Engineer: A phenylalanine sits among the greasy side chains on one helical face of the target, the F420-non-reducing hydrogenase iron-sulfur subunit D domain-containing protein from Bacteria.

The target sequence is MAEDEKNKNPEIVGFACSYCTFKASEMAGSLRMKYPEGVKLIQVPCSSRVDPAFVIKAIVEGADGVFVAGCHPGDCHFIKGNYYTRRKIAALKEMFNIFSMKEKLRLFWVSAAEARRFVEKVTDMYNDIKEKKNEG

The starting binder, a 72-residue minibinder, is SSREEMKEKLIDFFTELYDLANDAIKKLGDDDDELSDEELPKIIEKFLNEYLDKNKEEFKTLISSLEYLNNR

Modelled complex:
């Protein structure tokens, strides 16, 4: 029973921008907003600095999902960083899509003040992936 | 050991595919910011499928390894 539940609980790796989404996650913690324990955050200077190899390695090592999260378009600390991120994630998603793994990778735009949006996005992803694991 | 070797080969395989997809996007134009969320995936999928069709014997073992990992 407990082992079956463990196998059904997703493990998600999230790469979160220091200036935006990681701060939103800290605010969520301060406001005692809960999100699933299976979500592991990794702080990055900008979403555009997330090497595709980081995403690929996480998936191959067994992560059930990966998200990359950064500033809203136009709000990026590095001006065009989120446009580079959009293209990079699109390429990764379509690569994964050929192997029916498109759902494992998501891109979120979450500013530092949007703690509730952060919690909603990661919880929705977690629940979607958990539902898919239960179908298998 | 052989599981870790399989993972390393899969990482290399995915990285090569990603590089091809990224190169395909760059060849479509200088201002790909204007490509819609609908158009971009179709273009990438087309290039990746063409590459895999031309090279499928070379990657057959790695694709089987991915199916094993994905289904377990």
């Amino acid at each position: 029973m407990a082992e079956d539940e463990k196998n059904k609980n997703p493990e998600i790796v999230g790469f979160a921008c220091s200036y935006c989404t990681f701060k939103a996650s800290e605010m969520a913690g301060s406001l005692r907003m809960k999100y699933p324990e299976g979500v592991k955050l990794i702080q990055v200077p900008c979403s555009s600095r997330v090497d595709p190899a980081f995403v690929i390695k996480a998936i191959v090592e067994g992560a059930d999902g990966v998200f990359v999260a950064g500033c809203h378009p136009g709000d990026c600390h590095f001006i065009k960083g989120n446009y580079y991120t959009r293209r990079k994630i699109a390429a990764l998603k379509e690569m994964f899509n050929i192997f029916s793994m498109k759902e494992k990778l998501r891109l979120f735009w979450v500013s530092a003040a949007e703690a509730r949006r952060f919690v909603e996005k990661v919880t929705d992803m977690y629940n979607d992936i958990k539902e898919k694991k239960n179908e298998g | 050991s052989s599981r870790e070797e399989m993972k390393e080969k899969l990482i290399d395989f995915f990285t090569e595919l990603y590089d091809l997809a990224n190169d395909a996007i760059k060849k479509l134009g200088d201002d790909d910011d204007e490509l819609s969320d609908e158009e971009l995936p179709k273009i990438i999928e087309k290039f990746l499928n063409e590459y895999l069709d031309k090279n499928k014997e070379e990657f057959k073992t790695l694709i089987s390894s991915l199916e094993y990992l994905n289904n377990r």

How do they meet?

Analyst: Every structure and outcome here is computed, with nothing measured in a lab. The binder's first helix lies across target I56, V60, A91, M95 and that phenylalanine, F99. Its connecting loop passes target Y83, R86 and R87, and its second helix runs along target E94, I98 and M101.

Engineer: Each step mutates the best design so far. What does T15->M do?

Analyst: Computed binding goes up, so it stays. On the first helix, threonine only grazes target I56, whereas the longer, nonpolar methionine rests against P52, A53 and I56. It probably covers hydrophobic surface that threonine cannot reach.

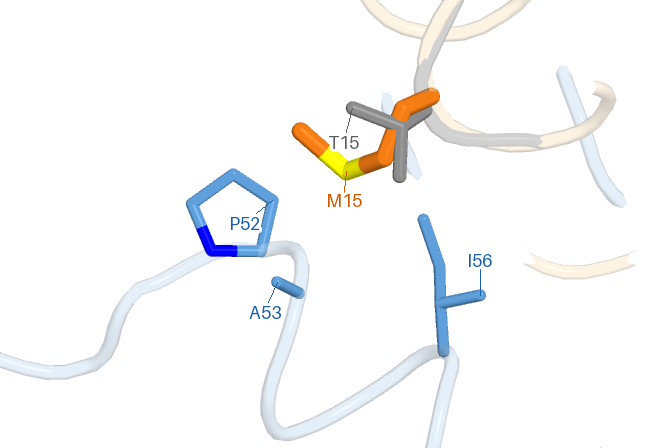
T15->M beside target P52, A53 and I56, with the old side chain gray, the new one orange and target residues blue. Each close-up shows one of several predicted models, with close polar atoms joined by dashes; the discussion ignores those that don't recur across predictions.

Engineer: And A21->I + D32->P + I63->K?

Analyst: The trio is predicted to boost binding and is carried forward. Isoleucine on the first helix adds target M95 to alanine's contact with A91. Lysine on the second helix reaches target F99, while the loop proline, like the aspartate, only brushes target Y83. Extra nonpolar contact may help, but the credit is shared.

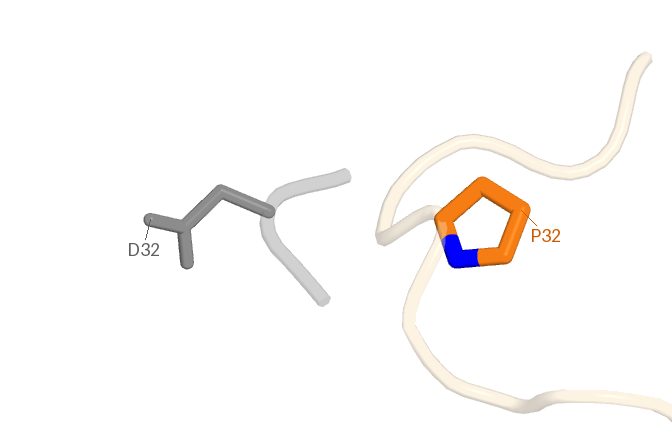
D32->P, with the old binder laid onto the new pose and no target residue close enough to draw.

Engineer: What about L66->N + N70->Q?

Analyst: The modelled interaction gets stronger, and both are kept. Near the end of the second helix, asparagine retains leucine's contacts with target F99 and M101. Glutamine at 70 hydrogen-bonds to target K104 and the backbone of target I59, and touches M101. Its extra length plausibly reaches polar partners that the old asparagine misses.

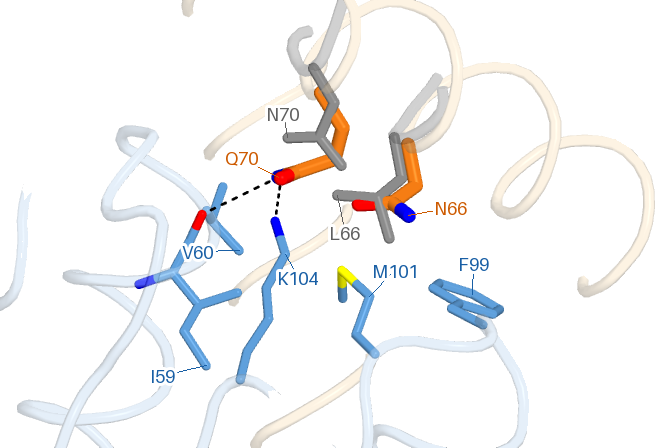
L66->N + N70->Q with target I59, V60, F99, M101 and K104.

Engineer: How does Y18->E + Q70->I fare?

Analyst: It is expected to reduce affinity, so it is dropped. The first-helix tyrosine lies against target P52, K88, A91 and L92, but glutamate meets only P52 and M95, bringing charge to a mostly nonpolar patch. Isoleucine cannot make the hydrogen bonds of binder Q70. Either change could be responsible.

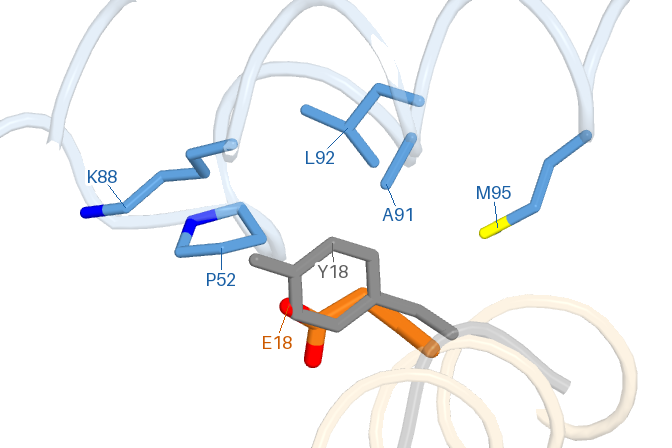
Y18->E with target P52, K88, A91, L92 and M95.

Engineer: Next is L17->D + F59->L + R72->K.

Analyst: Computed binding goes down sharply, and none is kept. Position 17 still touches target M95, position 59 still touches target I98 and F99, and the tail residue has no steady partner either way. Contacts explain little here, though aspartate's charge against a methionine is a likely cost.

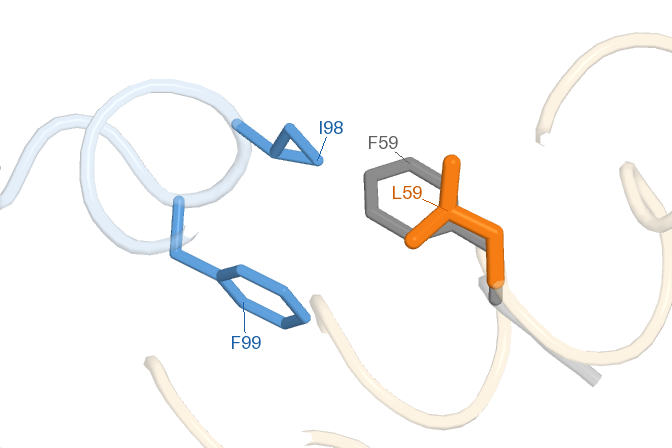
F59->L with target I98 and F99.

Engineer: And M15->L + P32->L?

Analyst: Predicted binding is about the same, so the best design so far stands. Leucine at 15 covers target A53 and I56, as methionine does by now, suggesting either nonpolar chain serves. The loop leucine keeps target Y83 but loses Y84.

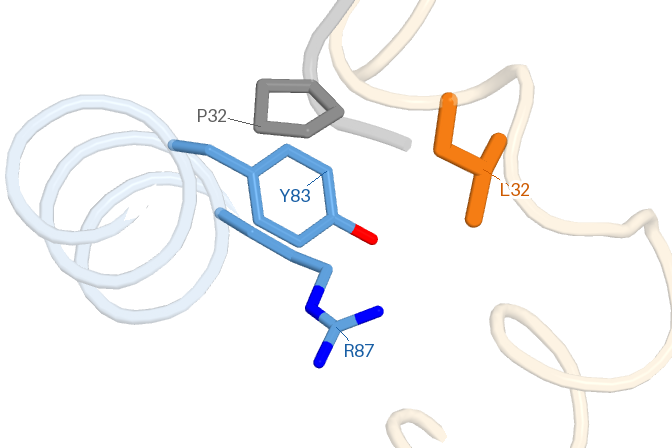
P32->L near target Y83 and R87, with the old binder laid onto the new pose.

Engineer: What comes of F14->L + L17->I + I25->V?

Analyst: The modelled interaction gets weaker, and the set is discarded. All sit on the first helix. Leucine at 14 keeps target I56, M95 and F99 but gives up V60, F96 and M101. Position 17 stays on target M95, and valine gains a backbone hydrogen bond to target R87. The blame cannot be assigned.

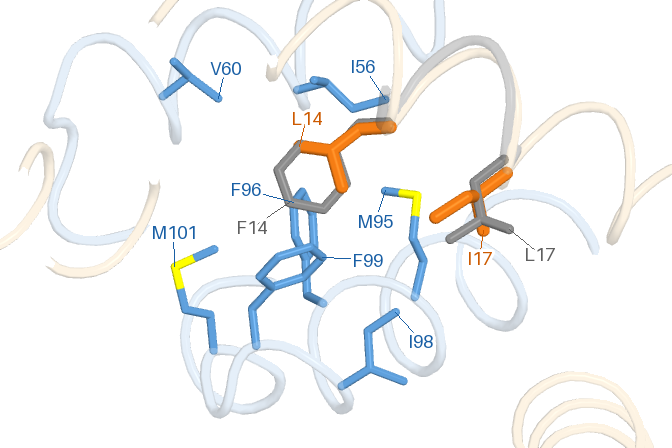
F14->L + L17->I with target I56, V60, M95, F96, I98, F99 and M101.

Engineer: How about K7->D + I21->K + L40->K + F59->Y?

Analyst: This is predicted to diminish binding greatly and is not adopted. No reliable pose emerges, so I can only reason from the old contacts. Binder K7 forms a salt bridge with target E61, which aspartate would repel. The lysines replace nonpolar residues facing target M95 and A90, and tyrosine adds a hydroxyl near target I98 and F99.

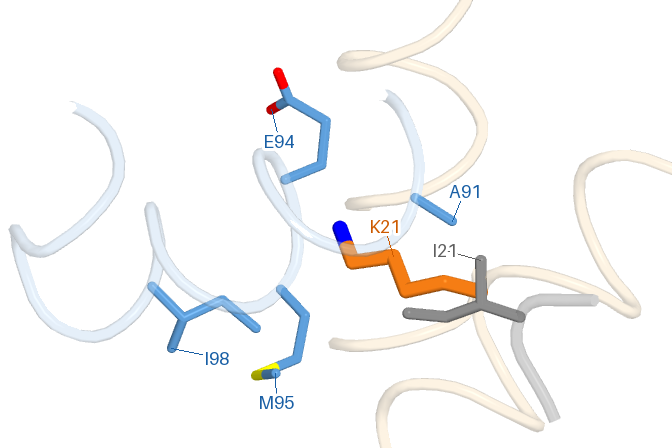
I21->K with target A91, E94, M95 and I98.

Engineer: And Y18->I + D30->W + I44->M + K63->V?

Analyst: Expected affinity falls steeply, again without a trustworthy pose, so these are left behind. Position 18 loses the ring that spans target P52 to L92, and second-helix position 44 changes shape beside target A91 and E94. Binder D30 and K63 have little or no contact beforehand. The missing ring is one plausible cause.

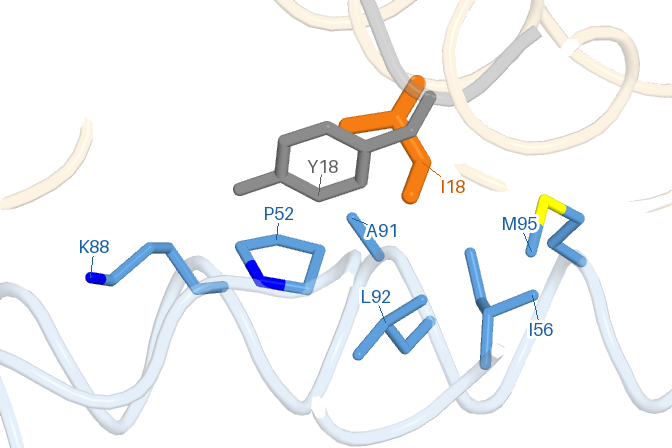
Y18->I with target P52, I56, K88, A91, L92 and M95.

Engineer: What does F14->M + L48->Y + L52->S do?

Analyst: Computed binding goes down, and the best design so far is unchanged. Methionine loses target F96 and M101. On the second helix, tyrosine keeps target I98 but not E94, and the small, polar serine lets go of I98. Thinner cover over that isoleucine may contribute.

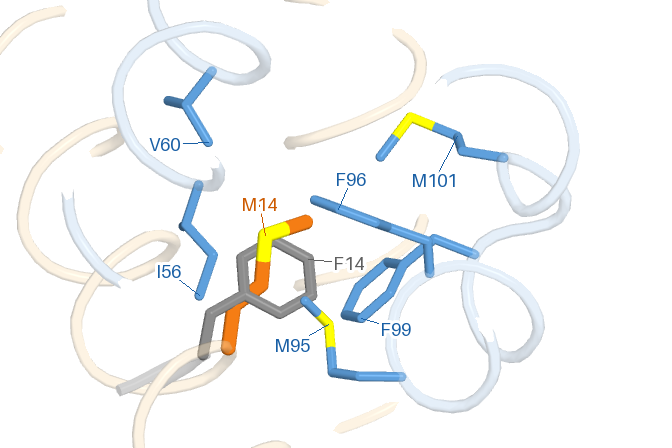
F14->M with target I56, V60, M95, F96, F99 and M101.

Engineer: Then F14->Q + E34->L?

Analyst: The pair is expected to enhance affinity and joins the design. Glutamine touches target I56, M95 and F99, a smaller footprint than the ring's, and loop position 34 has no steady partner before or after. Binder M15 regains target P52 and binder L17 picks up I98 and F99, so the helix may settle differently. The mutated residues' own contacts do not explain the gain.

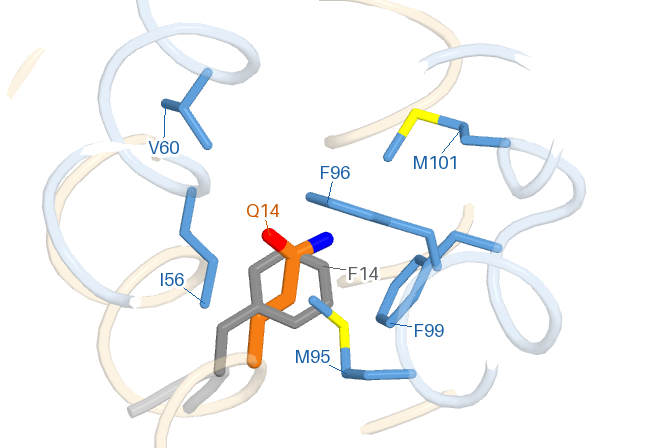
F14->Q with target I56, V60, M95, F96, F99 and M101.

Engineer: What about L69->D + R72->K?

Analyst: The modelled interaction gets much weaker, with no dependable pose, and both are rejected. Binder L69, late in the second helix, only skims target V60, and binder R72 has no steady partner. Such sparse contacts leave the drop unexplained, though aspartate could unsettle the helix.

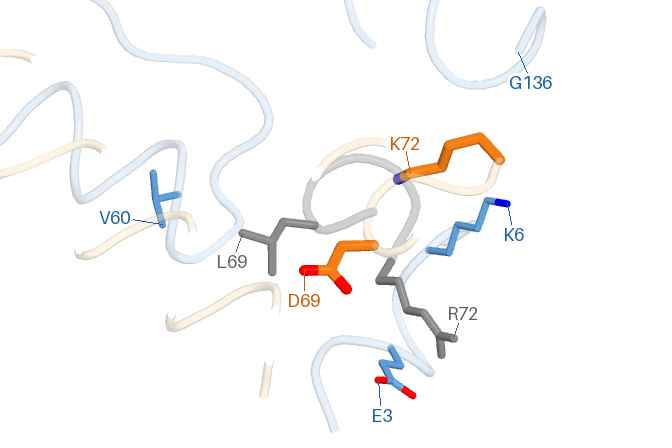
L69->D + R72->K laid onto the earlier design's pose, with target E3, K6, V60 and G136.

Engineer: And L48->E alone?

Analyst: It is predicted to diminish binding severely, so leucine stays. By now that leucine makes only light contact with target I98, yet glutamate leaves no credible pose. An acid may be unwelcome near target I98 and E94, or leucine may support the binder's own fold.

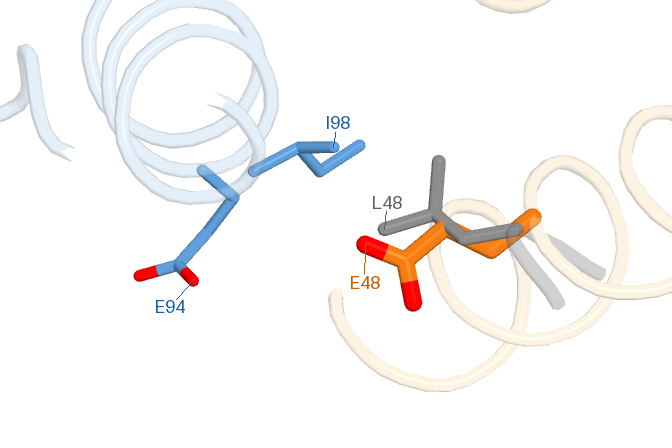
L48->E with target E94 and I98.

Engineer: How does L17->I + L28->V + E45->Q + R72->Q turn out?

Analyst: Computed binding goes up, and all four are carried forward. Isoleucine holds target M95 and I98 but releases F99, while the others have no steady target contact before or after. Elsewhere, binder N22 gains a hydrogen bond to target R87, and binder L35 reaches target A90. L17->I also appears in an earlier losing set, so it cannot take the credit alone.

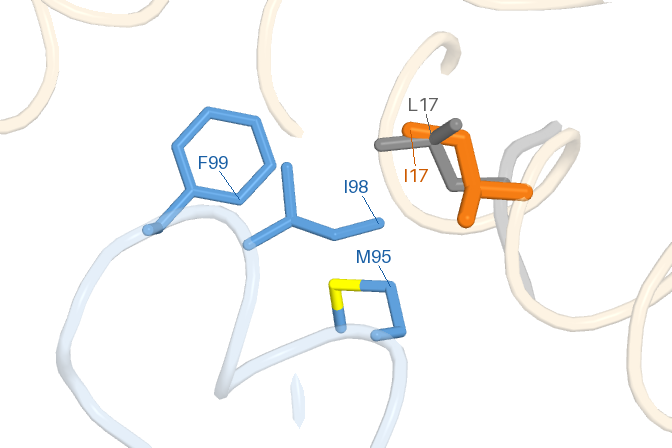
L17->I with target M95, I98 and F99.

Engineer: What does Q14->M do?

Analyst: It is expected to reduce affinity, so glutamine remains. Methionine keeps target I56, M95 and F99 and even adds V60, while binder D30 loses target Y83. This isolated mutation shows that more hydrophobic contact need not improve the prediction.

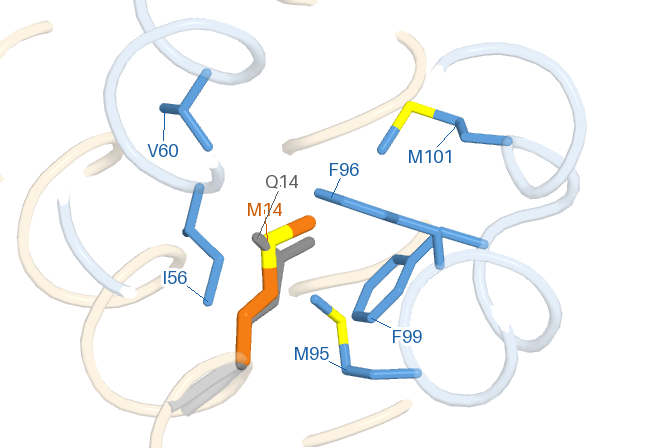
Q14->M with target I56, V60, M95, F96, F99 and M101.

Engineer: And Q14->L + D30->K?

Analyst: The modelled interaction gets weaker, and neither is kept. Leucine adds target F96, but binder L10 and F13 lose target F99. The loop lysine drops aspartate's contact with target Y83. New loop salt bridges to target R86 and R87 apparently do not compensate.

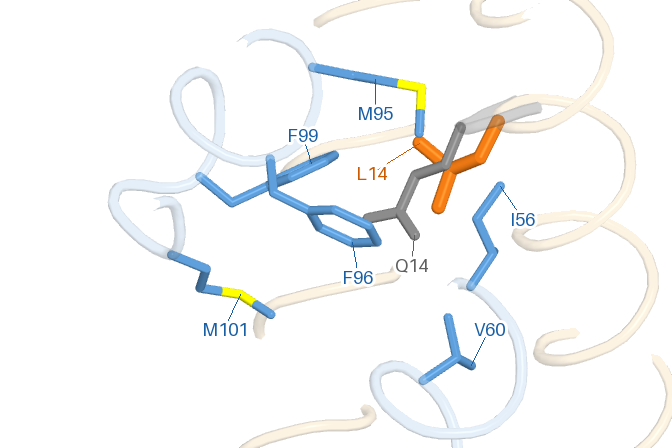
Q14->L with target I56, V60, M95, F96, F99 and M101.

Engineer: What about Q14->I + D37->A?

Analyst: Computed binding goes down a long way, so this is set aside. Isoleucine touches the same target residues as glutamine, but binder I17 and I21 lose contacts further along the helix. Alanine in the loop gives up a salt bridge to target K102, though it also removes a like charge near target E94. Either mutation could be costly.

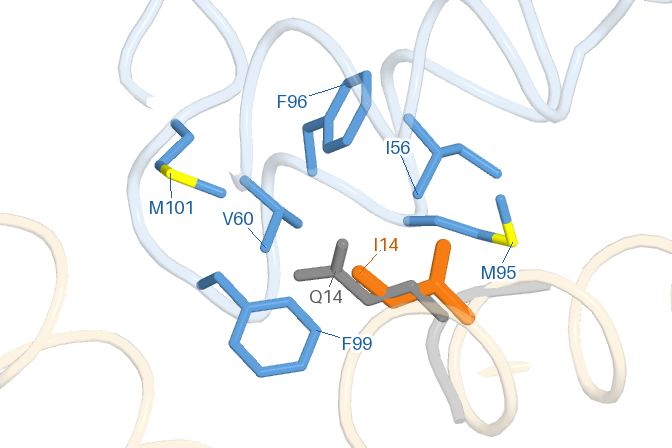
Q14->I with target I56, V60, M95, F96, F99 and M101.

Engineer: And L35->V?

Analyst: That is predicted to diminish binding, and leucine is retained. From the loop it nestles against target Y83, R86, R87 and A90, whereas valine holds none of them, probably because it is too short. Binder D37 also loses its salt bridge.

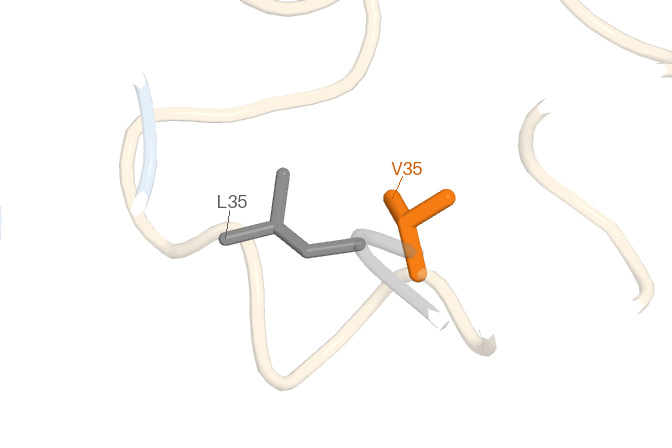
L35->V, with the old binder laid onto the new pose and no target residue close enough to draw.

Engineer: What happens with Y18->F + F59->Y?

Analyst: Expected affinity is essentially unchanged, and the pair is not adopted. Phenylalanine keeps target P52, K88, A91 and L92, suggesting the ring matters more than the hydroxyl. Tyrosine at 59 trades contact with target F99 for a hydrogen bond to the backbone of target I98.

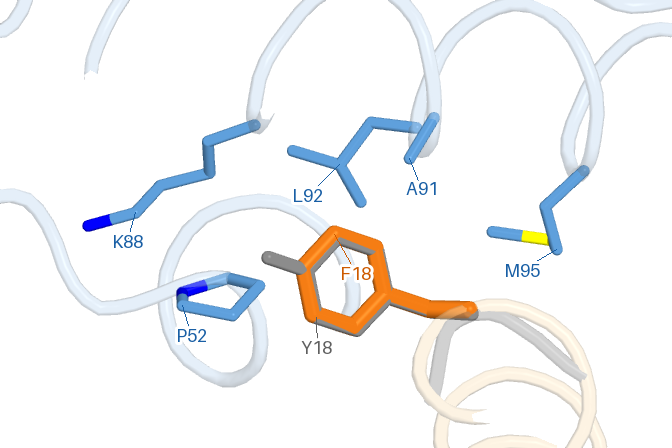
Y18->F with target P52, K88, A91, L92 and M95.

Engineer: Which design is best overall?

Analyst: The one completed by L17->I + L28->V + E45->Q + R72->Q. Its predicted binding is far stronger than the starting binder's, with a confidently modelled interface.

Its sequence is SSREEMKEKLIDFQMEIYDLINDAIKKVGDDPDLLSDEELPKIIQKFLNEYLDKNKEEFKTLKSSNEYLQNQ

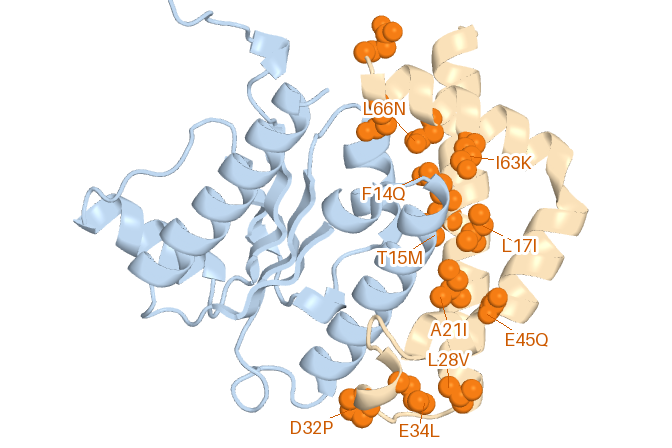
The whole final complex, with the target pale blue, the binder pale orange and side chains that differ from the start as orange spheres.

Engineer: So what does this target want from a binder?

Analyst: The predictions favor nonpolar cover along its helical face: methionine or leucine at binder 15 for target A53 and I56, an aromatic ring at 18 for P52 through L92, and aliphatic side chains at 17 and 21 for M95. Binder leucines at 48 and 52 and a ring at 59 cover target I98, and leucine at 35 anchors the loop. Position 14 is the exception, where glutamine beats methionine and the other hydrophobic variants fare worse in combination.

At the rim, the favored design has binder K7 paired with target E61, binder D37 with target K102, and binder Q70 hydrogen-bonded to target I59 and K104. The predictions argue against glutamate at 48 and valine at 35 and, less certainly because those mutations come in groups, against charges at 17, 18, 21, 40 and 69.